# Designing a nanobody against a WGR domain-containing protein

The nanobody covers an arginine-bearing loop and the start of the following helix on its target, a WGR domain-containing protein from unclassified Hyphomicrobiales. All structures here are computed, and every statement about binding comes from a prediction, not an experiment.

Target sequence: MADEFVIESRTANTIKVRHLAHGHRYTFHVKTEASRRILRVGLGQRNRKASLPITAFETAARTFAEREARKAGLID

Starting nanobody: QVQLVESGGGLVQAGGSLRLSCAASGSLFRIEDMGWYRQAPGKQRELVAAIKRSGKTYYADSVKGRFTISRDNAKNTVYLQMNSLKPGDTAVYYCNLDDDRNGVVRYYWGQGTQVTVSS

The two are predicted to dock like this:
């Protein structure tokens, strides 16, 4: 099964993912809220050539980013 | 500084119609894409329909031919006309828009409006 996204960059407090087919980029920031580390949505970077809106994949991007951030030990 | 006000949800019998509206106000630079998403209990939010500033539209396969998205750029408002409603359309419907500054975007979401389609 091919993922719709790839990680473009990852730091201790930021993960950026790119949608493979449409090229939009989604940034998430690690934040501590109520004693848990979570991802908060950051700014997006639109691919002007995409046929679908950048928000079409934001939820899927968040799900992918959360999975990868958890594997990397960045969030709980 | 940005508010999205959704309206038009409610309870309707299968085969009926509803029209959703969502007006955006506040400190916006340029709204490029507007859309409607829905989330049924226990499911992830899914795109229902989207419309670009140019007027180009997208629809999920499950709503094609039944739903029509439109926008009024002067009023920063997006609409969703929902016809031939089915029980499977029951969900909280969210409007969404992006504020685009040369390709760098900030997302805004409404709080949602419930649509319930009874059989």
């Amino acid at each position: 099964m091919a993922d719709e996204f790839v990680i473009e960059s990852r730091t201790a407090n930021t993960i950026k993912v790119r949608h493979l087919a449409h090229g939009h980029r989604y940034t998430f920031h690690v934040k501590t809220e109520a004693s848990r580390r979570i991802l908060r949505v950051g700014l997006g970077q639109r691919n002007r050539k995409a046929s679908l809106p950048i928000t079409a994949f934001e939820t899927a991007a968040r799900t992918f980013a959360e999975r990868e951030a958890r594997k990397a030990g960045l969030i709980d | 500084q940005v508010q999205l006000v959704e309206s038009g949800g409610g309870l309707v019998q299968a085969g009926g119609s509803l029209r959703l509206s969502c007006a955006a106000s506040g400190s916006l630079f340029r709204i490029e894409d507007m859309g409607w998403y829905r989330q049924a209990p226990g499911k992830q939010r899914e795109l229902v329909a989207a419309i670009k500033r140019s007027g180009k539209t997208y629809y999920a396969d499950s709503v094609k031919g039944r739903f029509t998205i439109s926008r009024d750029n002067a009023k920063n408002t997006v609409y969703l006309q929902m016809n031939s409603l089915k029980p499977g359309d029951t969900a909280v419907y969210y409007c969404n828009l992006d504020d685009d500054r040369n390709g760098v975007v900030r997302y805004y979401w409404g709080q949602g409006t419930q649509v319930t389609v009874s059989s």

Numbering is sequential along each chain, with no antibody scheme. Target residues are labelled as such, and all others are the nanobody's.

## Step 1: position 98

The first mutation is serine in place of CDR3's Asp98, which forms a salt bridge with target Arg46 and lies against target Ile54. Predicted affinity is essentially unchanged, and the starting design stays. Ser98 makes no lasting contact, but Asp33 and Asp100 still pair with the arginine, which may make Asp98 dispensable here.

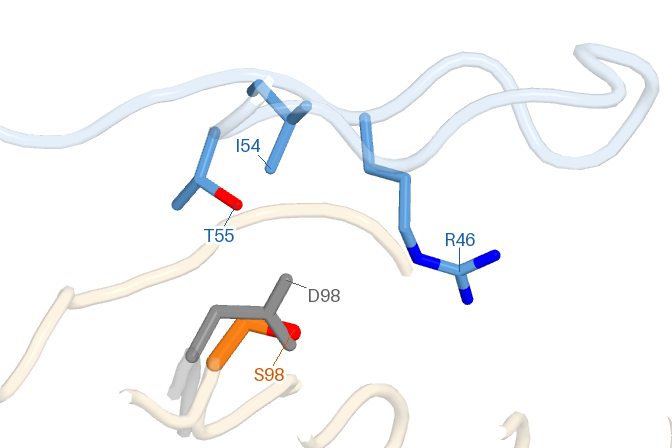
Serine in place of Asp98 near target Arg46, Ile54 and Thr55, with the old side chain gray, the new one orange and target residues blue. Each close-up shows one of several predicted models, with close polar atoms joined by dashes; only those that persist from model to model count as bonds in the text.

## Step 2: position 103

Arginine goes in place of Gly103, whose backbone in CDR3 hydrogen-bonds to that of target Arg46. The variant scores below the starting design and is dropped. The hydrogen bond disappears, and Arg103 only grazes the loop. A bulky, positive side chain probably fits poorly beside target Arg46 and Arg48.

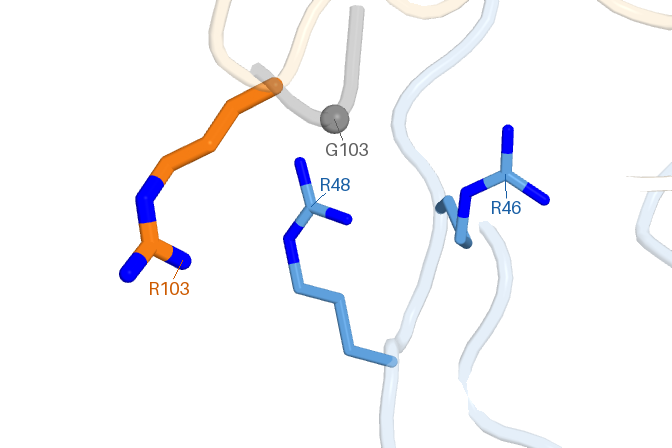
Arginine in place of Gly103, with target Arg46 and Arg48.

## Step 3: position 32

This step puts leucine in place of CDR1's Glu32, which rests against target Arg46. Predicted affinity falls sharply, so glutamate stays. The complex cannot be modelled reliably, leaving the cause uncertain, though a hydrophobic side chain may be unwelcome at this charged edge.

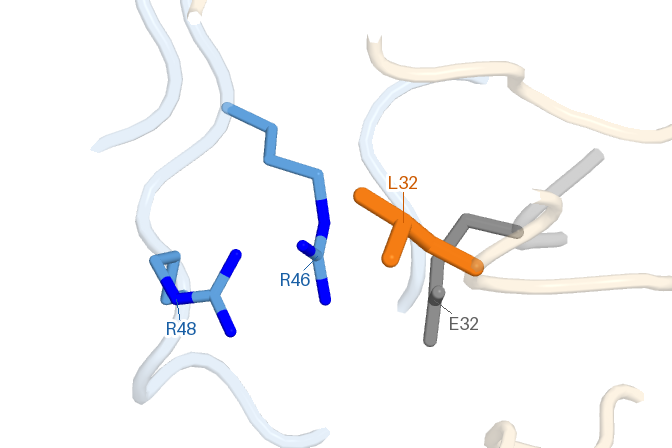
Leucine in place of Glu32, with target Arg46 and Arg48.

## Step 4: positions 52, 100, 104 and 107

The mutations are leucine in place of Lys52, glutamate in place of Asp100, leucine in place of Val104 and proline in place of Tyr107. Lys52, in CDR2, skims target Ala50 and Ser51. Asp100 pairs with target Arg46, Val104 meets target Leu43, and Tyr107 spreads across target Val41, Gly44, Ile54, Thr55 and Glu58.

The result is a predicted gain, and this becomes the best design so far. Leu52 settles against target Ser51 and Pro53, while Leu104 keeps the contact with target Leu43. The longer Glu100 forms salt bridges with both target Arg46 and Arg48, as Glu32 now does. Pro107 gives up most of the tyrosine's contacts, and Gly103 loses its hydrogen bond. Better charge pairing and nonpolar packing may outweigh these losses, but no mutation can be credited alone.

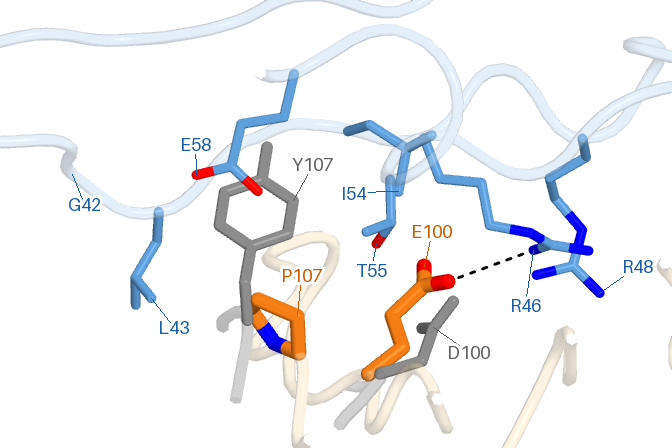
Proline in place of Tyr107 and glutamate in place of Asp100, with target residues including Arg46, Arg48, Ile54 and Thr55.

## Step 5: positions 32, 52, 104 and 106

Here aspartate goes in place of Glu32, methionine in place of Leu52, phenylalanine in place of Leu104 and serine in place of Arg106. Glu32 bridges the target's arginine pair, Leu52 covers target Ser51 and Pro53, and Leu104 and Arg106 touch target Leu43.

The variant scores far below the best design so far and is discarded. The shorter Asp32 no longer reaches target Arg48, Met52 shifts to target Leu52, and Ser106 hardly meets target Leu43. Phe104 lies against target Leu43 and Gln45, but the losses elsewhere plausibly add up.

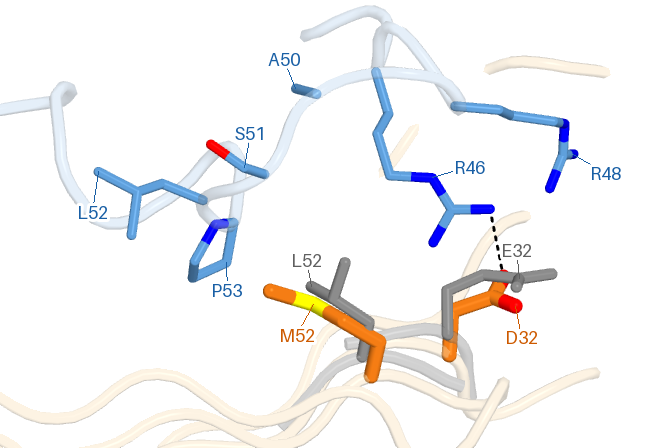
Methionine in place of Leu52 and aspartate in place of Glu32, with target Arg46, Arg48 and Ala50 through Pro53.

## Step 6: position 53

Serine is tried in place of CDR2's Arg53, which has no stable contact with the target. Predicted affinity increases, and the mutation is carried forward. Ser53 hydrogen-bonds to target Arg46, and Glu100 now also packs against that arginine. The likely benefit is a small polar partner where there was a repelling positive charge.

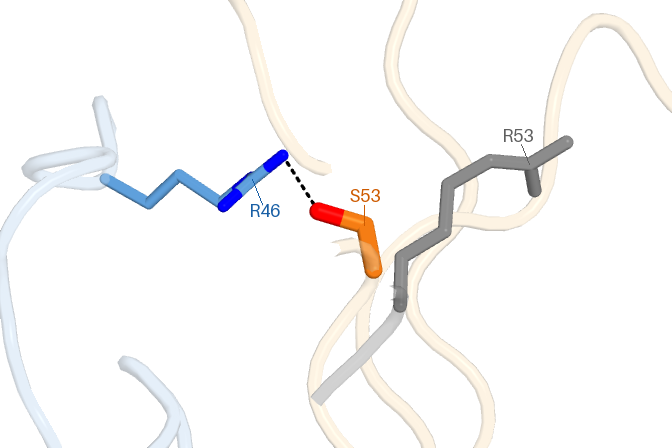
Serine in place of Arg53, with target Arg46.

## Step 7: positions 32, 52, 96 and 104

This step combines aspartate in place of Glu32, arginine in place of Leu52, aspartate in place of Asn96 and tyrosine in place of Leu104. Glu32 and Leu52 hold the contacts described above, Asn96 hydrogen-bonds to target Thr55, and Leu104 touches target Leu43 and Gln45.

A large predicted loss follows, and none is kept. Asp96 and Tyr104 preserve their predecessors' contacts. However, Asp32 again misses target Arg48, Arg52 trades packing for a hydrogen bond to the backbone of target Ala50, and Ser53 lets go of target Arg46. A looser hold on the loop may be responsible.

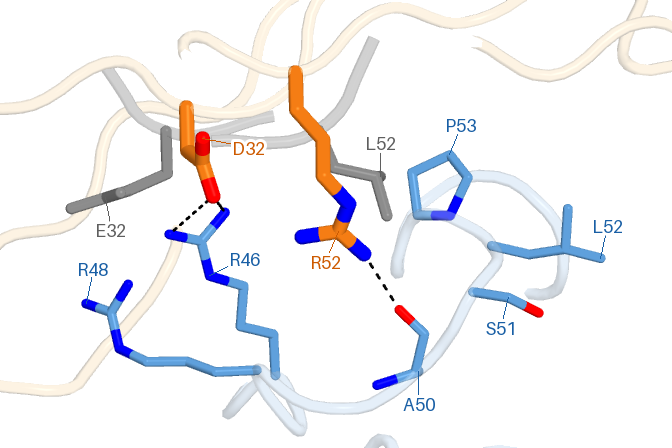
Arginine in place of Leu52 and aspartate in place of Glu32, with target Arg46, Arg48 and Ala50 through Pro53.

## Step 8: positions 33, 96, 104 and 107

The variant has tryptophan in place of Asp33, serine in place of Asn96, asparagine in place of Leu104 and aspartate in place of Pro107. Asp33, in CDR1, pairs with target Arg46 and touches target Pro53. Asn96 bonds to target Thr55, which Pro107 only brushes, and Leu104 lies on target Leu43 and Gln45.

By the score it is greatly inferior, and it is set aside. No trustworthy arrangement of the complex emerges. Exchanging a small, paired acid for a bulky ring is one possible cause.

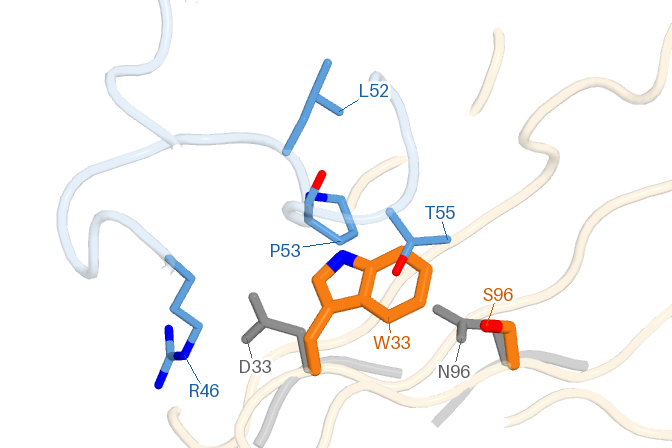
Tryptophan in place of Asp33 and serine in place of Asn96, laid onto the earlier design's pose, with target Arg46, Leu52, Pro53 and Thr55.

## Step 9: position 105

Threonine goes in place of Val105, which makes a backbone hydrogen bond with target Gly44 and nestles against target Arg46 and Ile54. Predicted affinity holds about level, and valine is retained. Thr105 keeps the backbone bond and adds a hydrogen bond to the backbone of target Arg46, but leaves target Ile54. The polar contact seems to offset the lost packing.

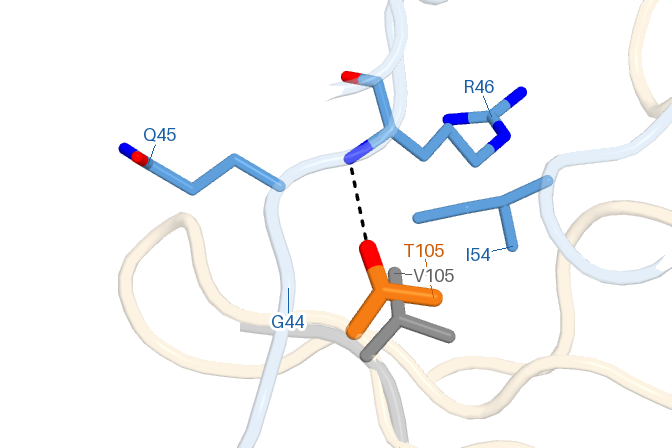
Threonine in place of Val105, with target Gly44, Gln45, Arg46 and Ile54.

## Step 10: position 33

Next comes threonine in place of Asp33, the acid touching target Arg46 and Pro53. Predicted affinity decreases, so aspartate remains. Thr33 cannot form the salt bridge and scarcely reaches the proline. Glu32 also loses target Arg48, and Leu52 loses target Ser51 and Pro53, suggesting that Asp33 helps position its neighbours.

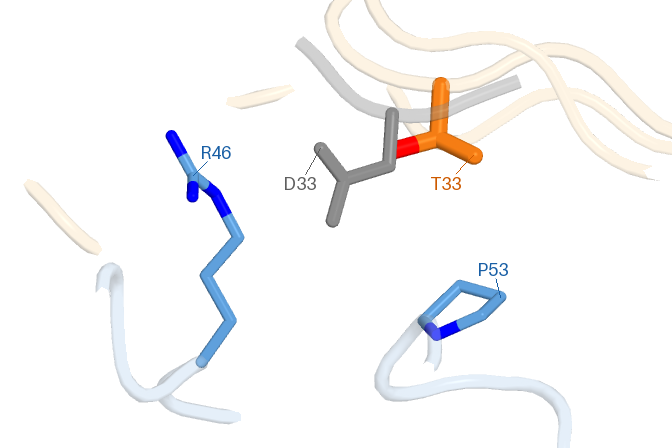
Threonine in place of Asp33, with target Arg46 and Pro53.

## Step 11: positions 52, 53, 103 and 104

The mutations are tyrosine in place of Leu52, asparagine in place of Ser53, asparagine in place of Gly103 and isoleucine in place of Leu104. Leu52 covers target Ser51 and Pro53, Ser53 bonds to target Arg46, Gly103 skims target Gly44 and Gln45, and Leu104 meets target Leu43 and Gln45.

Predicted affinity falls steeply, and the set is dropped. The modelled complex is too uncertain to show why, although the larger side chains could crowd the loop.

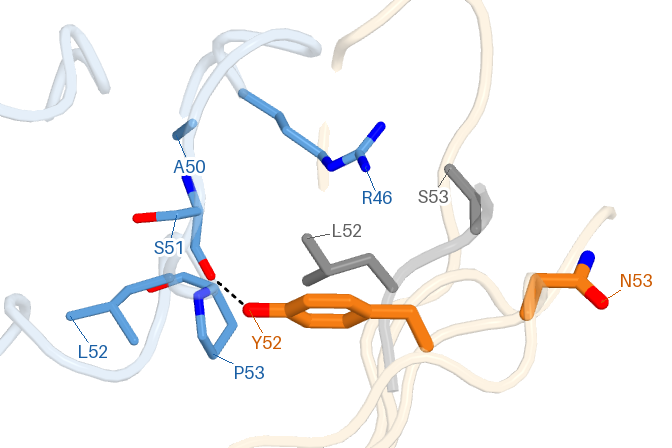
Tyrosine in place of Leu52 and asparagine in place of Ser53, with target Arg46 and Ala50 through Pro53.

## Step 12: position 33

Leucine is tested in place of Asp33, again the partner of target Arg46 and Pro53. It scores far below the best design so far and is not kept. Leu33 touches target Pro53 and Thr55, but the salt bridge is gone and Glu32 parts from target Arg48. As with threonine, an uncharged side chain apparently cannot replace the acid.

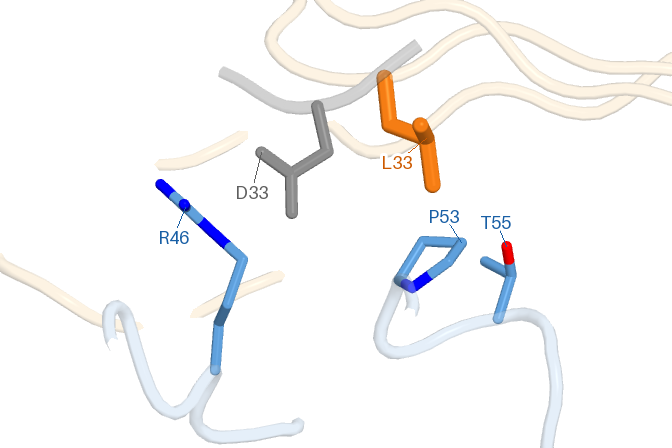
Leucine in place of Asp33, with target Arg46, Pro53 and Thr55.

## Step 13: position 58

This step puts isoleucine in place of CDR2's Tyr58, which leans on target Leu52. The predicted loss is large, and tyrosine stays. Ile58 still touches that leucine, but the hydrogen bonds from Ser53 to target Arg46 and from Asp98 to target Thr55 disappear. The broad ring may help seat the whole nanobody.

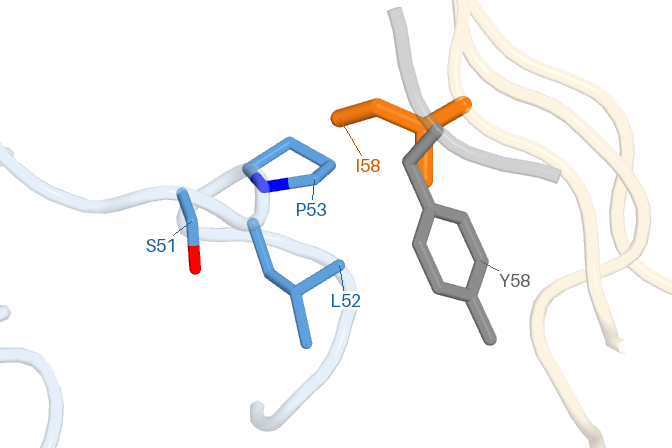
Isoleucine in place of Tyr58, with target Ser51, Leu52 and Pro53.

## Step 14: positions 30, 31, 32 and 57

The variant carries serine in place of Arg30, serine in place of Ile31, asparagine in place of Glu32 and isoleucine in place of Thr57. Only Glu32 has steady contacts, with target Arg46 and Arg48.

It is superior by the score and becomes the best design so far. Ser31 grazes target Arg46, while the other new residues make no lasting contact, so the salt bridges at position 32 are evidently not essential. Elsewhere, Asp33 trades packing on target Pro53 for packing on target Arg46, Lys56 hydrogen-bonds to the backbone of target Lys49, and Asp98 meets target Ile54. The benefit may be indirect, through a slightly different seating, and cannot be assigned to one mutation.

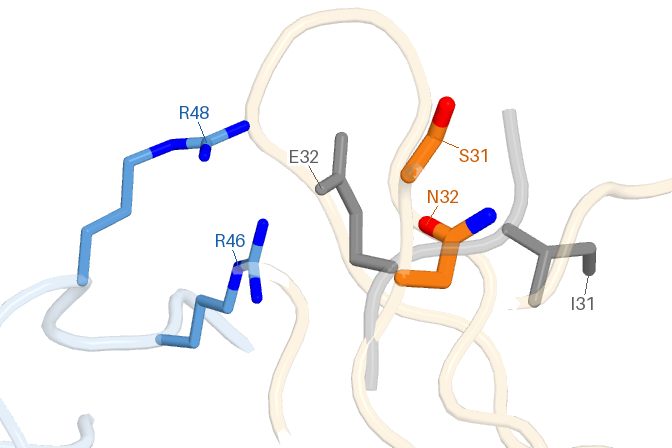
Asparagine in place of Glu32 and serine in place of Ile31, with target Arg46 and Arg48.

## Step 15: positions 31, 56, 58 and 98

Here aspartate goes in place of Ser31, arginine in place of Lys56, isoleucine in place of Tyr58 and lysine in place of Asp98. Ser31 brushes target Arg46, Lys56 contacts target Lys49 and Ser51, Tyr58 rests on target Leu52, and Asp98 engages target Ile54 and Thr55.

Predicted affinity decreases greatly, and the mutations are discarded. No dependable complex is obtained. Ile58 alone brought a large predicted loss in step 13, and Lys98 could add repulsion near target Arg46.

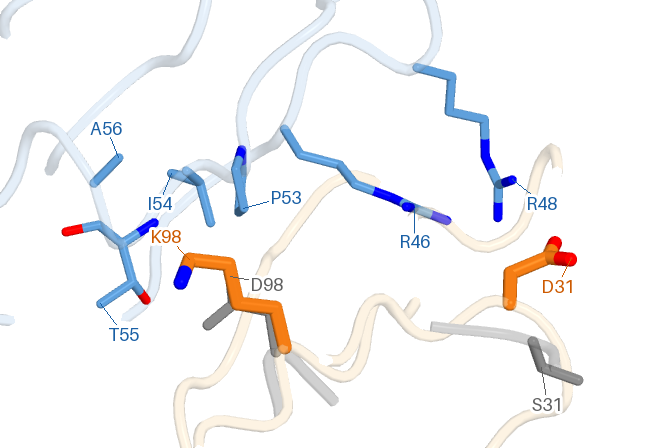
Lysine in place of Asp98 and aspartate in place of Ser31, laid onto the earlier design's pose, with target residues including Arg46, Arg48, Ile54 and Thr55.

## Step 16: positions 31, 54, 58 and 98

This step brings isoleucine in place of Ser31, aspartate in place of Ser54, histidine in place of Tyr58 and glutamate in place of Asp98. Ser54 has no stable contact, and the others sit as just described.

The variant is inferior by the score and goes no further. Ile31 has no steady partner, Asp54 just reaches target Arg48, and His58 stays on target Leu52. Glu98 adds a hydrogen bond to the backbone of target Thr55. Meanwhile Asp33 stops packing against target Arg46 and the nanobody's Leu52 leaves the target's Leu52, which may outweigh that bond.

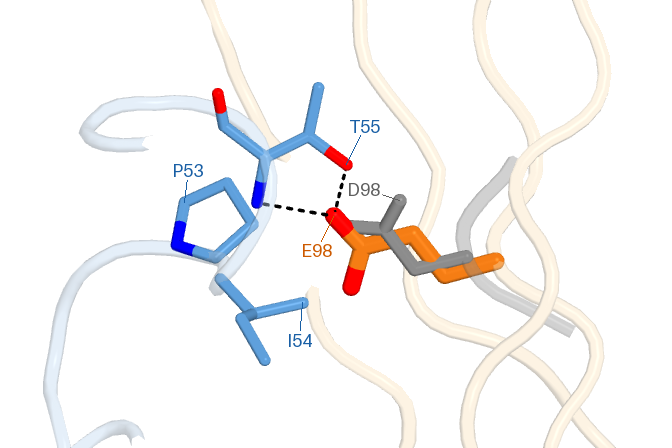
Glutamate in place of Asp98, with target Pro53, Ile54 and Thr55.

## Step 17: position 31

Leucine goes in place of Ser31, which lightly touches target Arg46. The score is about the same, and serine is kept. Leu31 makes equally marginal contact, so this position probably contributes little directly.

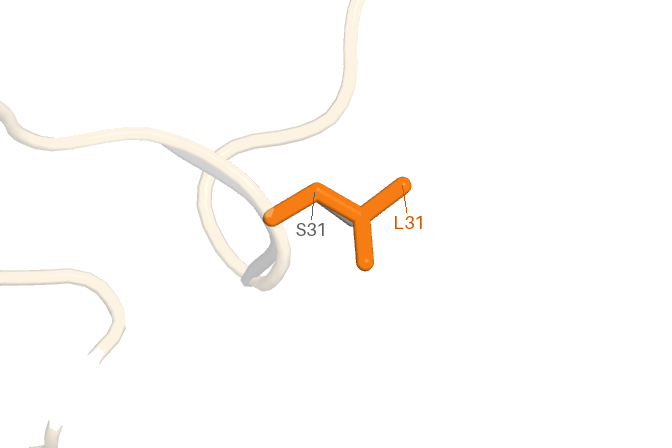
Leucine in place of Ser31, with no target residue close enough to be drawn.

## Step 18: positions 50, 58, 96 and 103

The mutations are phenylalanine in place of Ala50, leucine in place of Tyr58, glutamine in place of Asn96 and tyrosine in place of Gly103. Ala50, Tyr58 and Asn96 touch target Pro53, Leu52 and Thr55 respectively, and Gly103 skims target Gly44 and Gln45.

Predicted affinity falls far, and the set is dropped. Phe50 stays on the proline, Gln96 hydrogen-bonds to the threonine, and Tyr103 remains peripheral. Leu58 hardly reaches target Leu52, and Lys56 loses its bond to target Lys49. A poorer fit along CDR2 is a plausible cause.

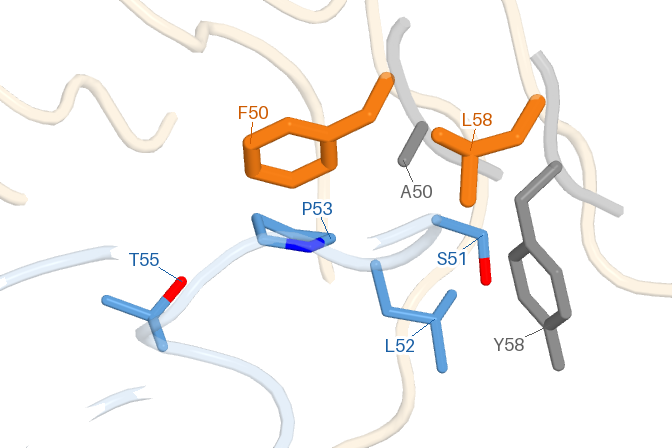
Leucine in place of Tyr58 and phenylalanine in place of Ala50, with target Ser51, Leu52, Pro53 and Thr55.

## What the target wants from a binder

The best design overall comes from step 14 and carries the mutations of steps 4, 6 and 14. It scores far above the start, with a confidently predicted interface.

Final nanobody: QVQLVESGGGLVQAGGSLRLSCAASGSLFSSNDMGWYRQAPGKQRELVAAILSSGKIYYADSVKGRFTISRDNAKNTVYLQMNSLKPGDTAVYYCNLDDERNGLVRPYWGQGTQVTVSS

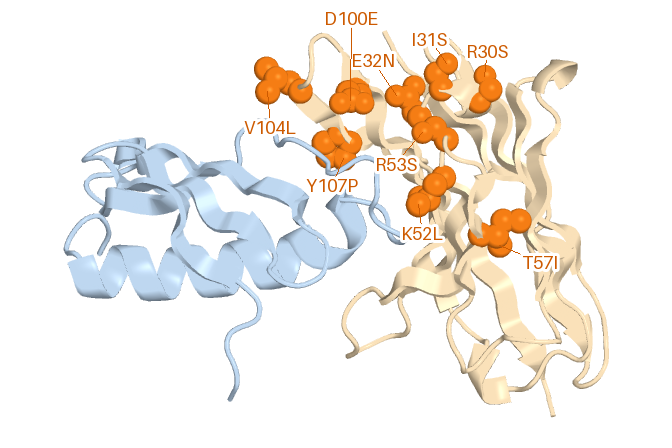
The final complex, with the target pale blue, the nanobody pale orange and side chains that differ from the start as orange spheres.

The predictions favor surrounding target Arg46 with acidic and small polar side chains: aspartate at 33, serine at 53, and glutamate at 100, which also reaches target Arg48. For target Ser51 through Pro53, they favor tyrosine at 58 beside Leu52 and Ala50, although the evidence for the latter two comes only from combined mutations.

In the modelled complex, Val105 makes a backbone hydrogen bond to target Gly44, and threonine scores similarly there. Leu104 and Arg106 cover target Leu43, and Lys56 bonds to the backbone of target Lys49. Asn96, Asp98 and the framework residues Tyr37 and Trp109 meet the helix at target Ile54 through Ala56. Position 31 appears tolerant.

The predictions argue against removing the acid at 33, replacing Tyr58, putting leucine at 32, or placing arginine at 53 or 103, near the target's own positive charges.